User: The target is an HPr domain-containing protein from Eubacteriales, possibly just one domain of it: MKQEKLTILAQAGIHARPAGNLAKAAKTFKSTITLNKDGKIAKATNVISIMGLAAKQNSEIILSVDGEDENEAFEAMKKIILEAE

The starting design is a 75-residue minibinder: SREEALVRLMARILRELAREGRPDRREIRRVRREMGGRYSEEELEEYFRNGVEVIEKLGRSVEETARLILAFLSQ

Computed backbone of the complex, before any changes:
């Protein structure tokens, strides 16, 4: 399992566009991928759950990835989160 | 308002999908038309199934979930 606390840099936070990109990417991996914001947990394959986190700029989330392809999945998800506009 | 009418339609879809395991396709087609045809029926069904999971596993209200779906579709 790989787990890391990330700070949201995107000015609009994790809004619909990055939420959609995250869910799309998460579906390509076999690992279980979750985002945790202040105790609210979203499966990254569920775009509506990600939207429900309401993660804004400068908030912290915990990315957790567990599975056979966790290294690749973790790096891909982290990149989308940190590079979201 | 149009927004509130859409929220009510989406809430109805969520309730029926949770209860019956499948949506009323006529209601899905109506959402598709209201969103300007930007989404396929298959995509919309997936988003509503995502919403049911949020309601059932995370305990969110049907109305709150309907508003999240509308916000996502309106991007």
């Amino acid at each position: 399992m790989k787990q890391e606390k990330l700070t949201i840099l995107a000015q609009a936070g994790i809004h619909a566009r990055p939420a959609g990109n995250l869910a799309k990417a998460a579906k390509t991996f076999k690992s279980t991928i979750t985002l945790n914001k202040d105790g609210k947990i979203a499966k990254a394959t569920n775009v509506i759950s990600i939207m429900g986190l309401a993660a804004k700029q400068n908030s912290e989330i915990i990315l957790s990835v567990d599975g056979e392809d966790e290294n690749e999945a973790f790096e891909a998800m982290k990149k989308i989160i940190l590079e979201a506009e | 308002s149009r927004e509130e009418a859409l929220v009510r339609l989406m809430a109805r879809i969520l309730r029926e999908l949770a209860r019956e395991g499948r949506p009323d396709r006529r209601e899905i087609r109506r959402v598709r038309r209201e969103m300007g045809g930007r989404y396929s029926e298959e995509e919309l069904e997936e988003y509503f199934r995502n919403g049911v999971e949020v309601i059932e596993k995370l305990g969110r209200s049907v109305e709150e979930t309907a508003r999240l779906i509308l916000a996502f579709l309106s991007q």

Where do they meet?

Expert: Binder helices 3 and 4 cover a hydrophobic patch formed by target A16, V47, I48, M51 and G52. Around it lie the target's polar N46 and S49 and its positively charged R17, K27, K40 and K43. The structures and binding outcomes here are all predictions, with no experimental measurements behind them.

User: Binder F72, in helix 4, rests against target A16, V47 and M51. Following F72S, how does binding compare with the starting design?

Expert: It is predicted to bind far worse, so the starting design remains the current lead. The mutant cannot be placed reliably on the target, which leaves its contacts unknown. A small, polar serine probably cannot cover the hydrophobic surface that the ring buries.

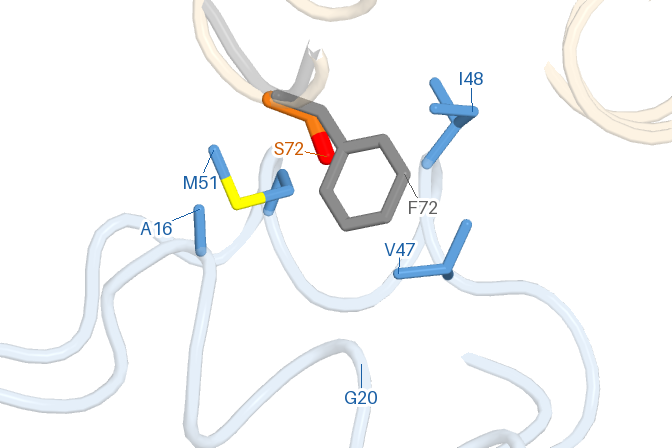
F72S laid onto the starting design's pose, with the old side chain gray, the new one orange, and target A16, G20, V47, I48 and M51 blue. Throughout, dashed lines are the polar contacts of just the one model drawn; the text counts only contacts that most of the models share.

User: Binder L58, in helix 3, only grazes target I41 and S49. What is the net effect of L58I?

Expert: A large net loss in predicted binding, and the substitution is dropped. I58 lies against target S49 and makes a backbone hydrogen bond to target K40. Elsewhere, binder N50 loses its hydrogen bond to the backbone of target V47, and binder R60 moves away from target K40 and G52. Isoleucine branches close to the backbone and may shift how this helix sits, though the contacts alone do not explain so large a loss.

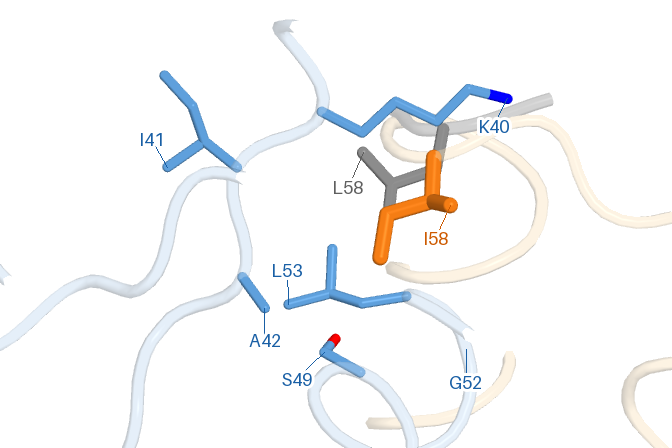
L58I, with the old binder laid onto the new pose, near target K40, I41, S49 and G52.

User: Binder Y47, in helix 3, leans on target V47. Is Y47L likely to gain or lose affinity?

Expert: It is predicted to gain affinity, and this mutant becomes the current lead. L47 contacts target I48 instead, while binder L68 loses touch with target G52. The smaller, nonpolar leucine may fit the hydrophobic patch more comfortably than tyrosine.

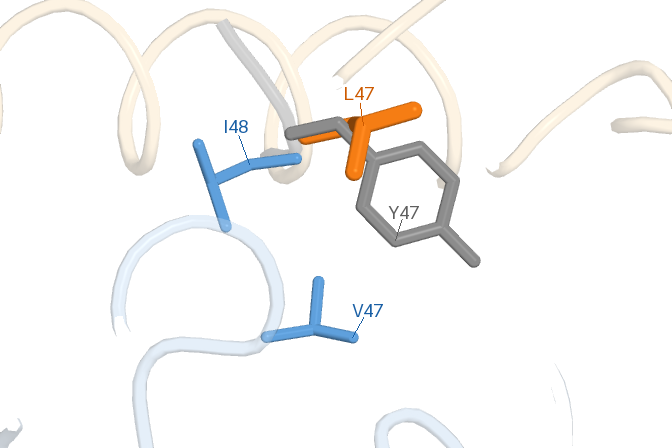
Binder Y47L beside target V47 and I48.

User: Back at binder L58, with its faint contact to target I41 and S49, how does L58E compare with the current lead?

Expert: It is predicted to bind better, so the current lead now carries both Y47L and L58E. E58 forms a hydrogen bond with target S49, and binder K57 no longer sits near the similarly charged target K43. Either change could help, and a negative charge plausibly suits this lysine-rich edge of the target.

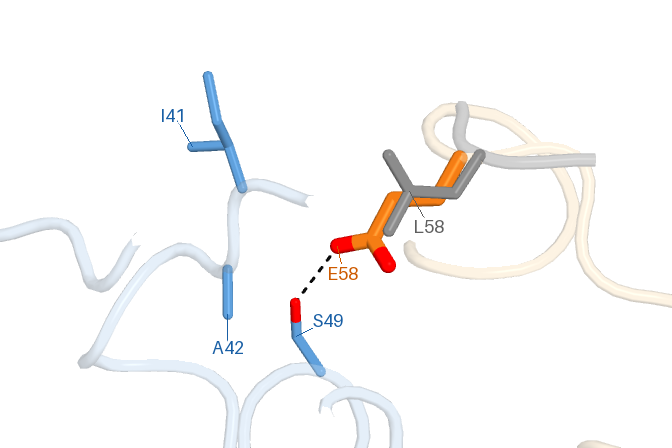
L58E beside target I41, A42 and S49.

User: Binder E46, in helix 3, forms a salt bridge with target K27. What does E46A do to binding overall?

Expert: No net effect is predicted, and E46 stays. Alanine makes no lasting contact with the target. The bridge may be worth little because pairing the charges barely repays the cost of taking them out of water.

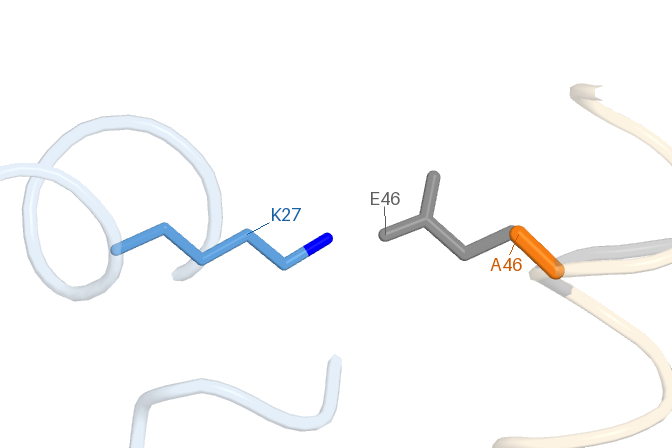
E46A beside target K27.

User: Would F72Y gain or lose affinity, given that the binder's phenylalanine covers target A16, V47 and M51?

Expert: Likely neither; predicted affinity holds, and F72 is kept. Tyrosine touches the same target residues. Together with the serine mutant, this suggests that the bulky ring is what matters and that an added hydroxyl is tolerated.

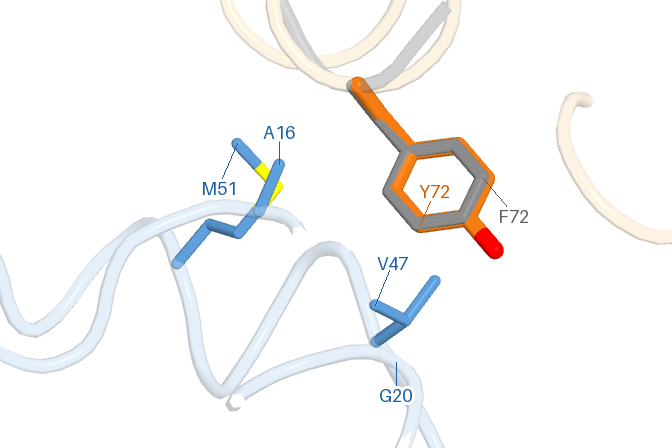
F72Y beside target A16, G20, V47 and M51.

User: Binder E53, in helix 3, has a salt bridge to target K43 and a hydrogen bond to target N46. How does the binder compare after E53Q?

Expert: It is expected to bind comparably, leaving the current lead unchanged. Glutamine gives up the salt bridge but still hydrogen-bonds to target N46, so the charge here seems dispensable.

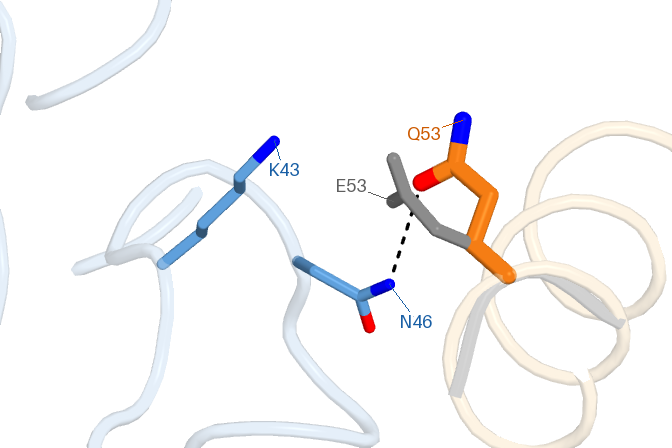
E53Q beside target K43 and N46.

User: Binder N50, in helix 3, sits against target N46 and I48, with a backbone hydrogen bond to the former. What is the net effect of N50L?

Expert: Computed binding is about the same, so N50 remains. Leucine loses the contact with target I48 but keeps both the packing and the backbone hydrogen bond with target N46. A bond made through the backbone can survive a change of side chain, which may explain the tolerance.

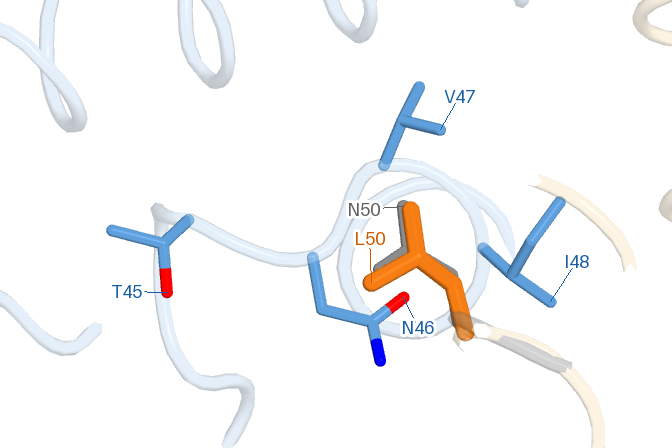
N50L beside target T45, N46, V47 and I48.

User: Binder A71, in helix 4, just brushes target A16 and M51. Is A71M likely to raise or lower affinity?

Expert: Affinity is predicted to hold, and the substitution is not carried forward. The longer side chain settles against target M51, but a contact at the fringe may bury too little to offset restraining a flexible methionine.

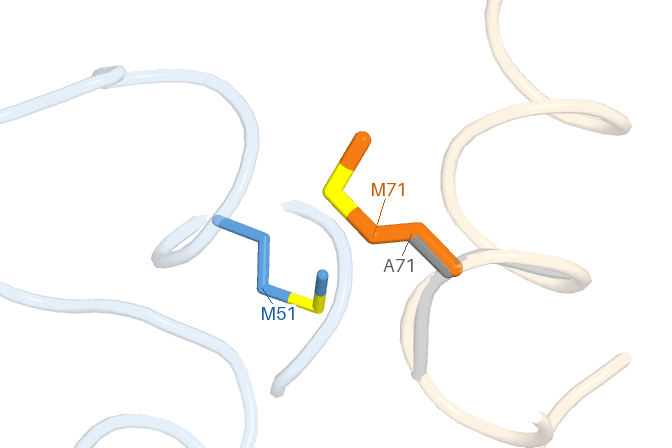
A71M beside target M51.

User: Binder A18, in helix 1, has no stable contact with the target. Following A18K, how does binding compare with the current lead?

Expert: Modelled binding is comparable, and A18 stays. Lysine does not engage the target either, presumably because the position is too far from the interface.

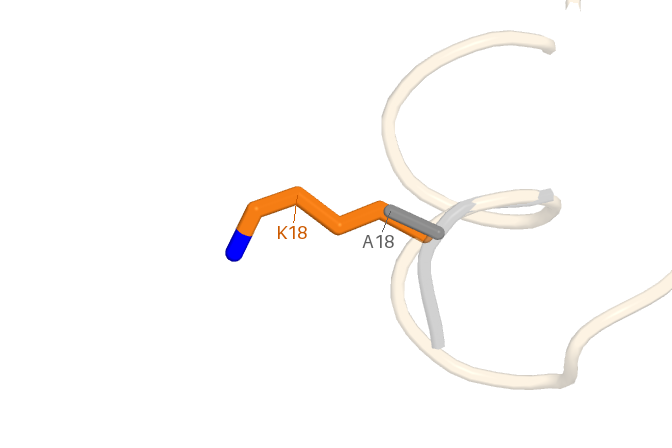
A18K, with no target residue close enough to be drawn.

User: Binder Y39, in a loop, also makes no persistent target contact. What is the net result of Y39F?

Expert: No net change in predicted binding, so the current lead stands. Phenylalanine likewise stays off the target, and the lost hydroxyl appears to have no role in the interface.

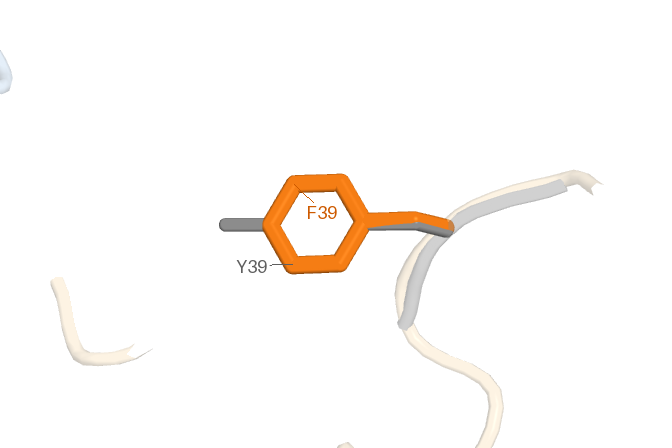
Y39F, with no target residue near enough to show.

User: Binder L68, in helix 4, nestles against target I48 and M51. Should L68F gain or lose affinity?

Expert: It is expected to lose affinity, and L68 is retained. Phenylalanine keeps those contacts and also reaches target G52, so missing contacts are not the explanation. The larger, rigid ring may crowd a spot where the two proteins already fit closely.

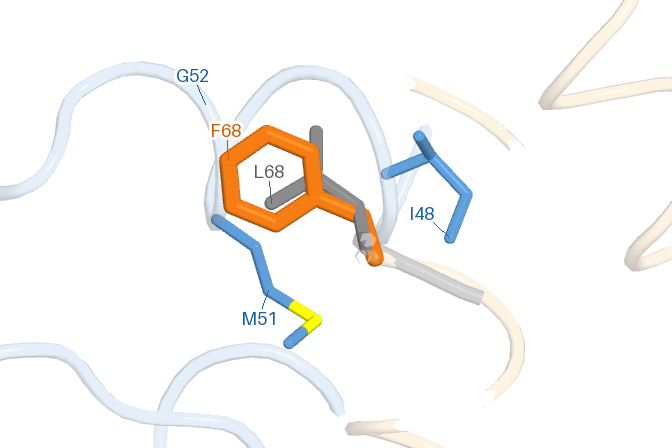
L68F beside target I48, M51 and G52.

User: Q75, the binder's C-terminal residue, touches target A16 and hydrogen-bonds to the backbone of target R17. How does the Q75N mutant compare?

Expert: It is predicted to bind about as well, and it is not adopted. The shorter asparagine loses the hydrogen bond and scarcely reaches target A16. Chain ends are often mobile, which may make these contacts worth little.

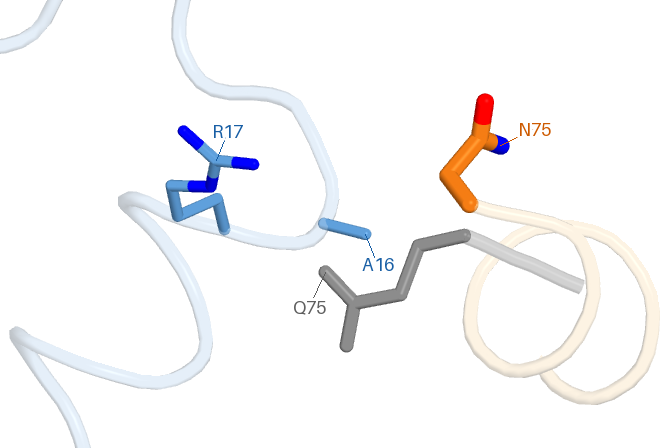
Q75N beside target A16 and R17.

User: What is the net effect of L68S, at the binder leucine that meets target I48 and M51?

Expert: A net loss in predicted binding, so L68 again stays. Serine touches target I48 but no longer M51, and binder R60 loses its hydrogen bond to the backbone of target G52. With phenylalanine also faring worse, the position seems to prefer a medium-sized hydrophobic side chain.

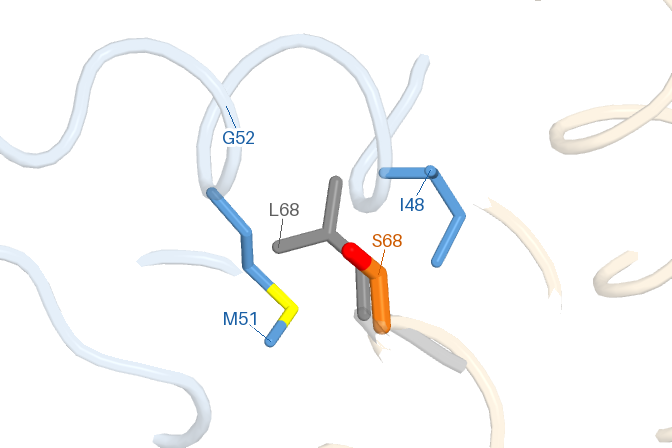
L68S beside target I48, M51 and G52.

User: Returning to binder Q75, which contacts target A16 and the backbone of target R17, would Q75M gain or lose affinity?

Expert: Probably neither; computed affinity holds, and Q75 is kept. Methionine lies against target A16 and R17 without the hydrogen bond. As with asparagine, the identity of this terminal residue appears to matter little.

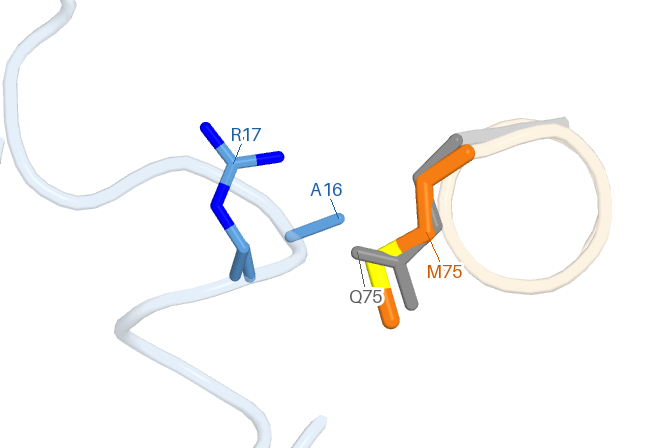
Q75M beside target A16 and R17.

User: Binder R60, in a loop, rests on target G52 and hydrogen-bonds to its backbone, while lying near the positive charge of target K40. Following R60Q, how does binding compare?

Expert: It is predicted to be comparable, and the current lead is unchanged. Glutamine only skims target K40 and G52. Relief from charge repulsion may cancel the loss of the favorable contacts, or neither may count for much.

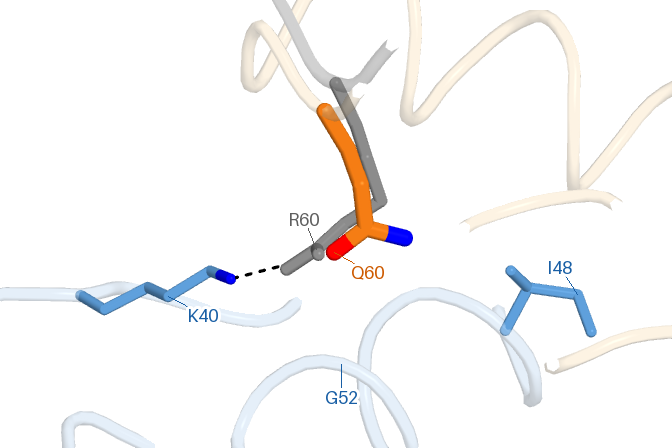
R60Q beside target K40, I48 and G52.

User: Which design comes out best overall?

Expert: The one carrying Y47L and L58E: SREEALVRLMARILRELAREGRPDRREIRRVRREMGGRYSEEELEELFRNGVEVIEKEGRSVEETARLILAFLSQ

It is predicted to bind far better than the starting design, and its interface is modelled with confidence.

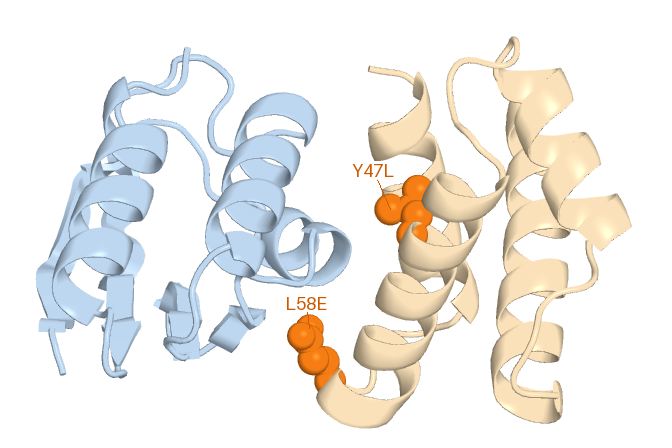
The whole final complex, with the target pale blue, the binder pale orange, and the side chains from Y47L and L58E as orange spheres.

User: What does this target want from a binder?

Expert: The predictions favor well-fitted hydrophobic side chains over target A16, V47, I48 and M51. On the binder, that means an aromatic ring at 72, either phenylalanine or tyrosine, leucine at 68, and leucine in preference to tyrosine at 47. Binder V54 and I69 also contact target I48, though no mutant tests them. At the polar edge, the favored residue is glutamate at binder 58, within hydrogen-bonding reach of target S49.

The substitutions to avoid, going by the predictions, are serine at binder 68 or 72, the bulkier phenylalanine at 68, and isoleucine at 58, however conservative it looks. Binder positions 46, 50, 53, 60, 71 and 75 each tolerate the substitutions tried without gaining from them, as do 18 and 39 away from the interface. Predicted binding seems to depend more on the fit at the hydrophobic patch and the choice at 58 than on any single salt bridge around the rim.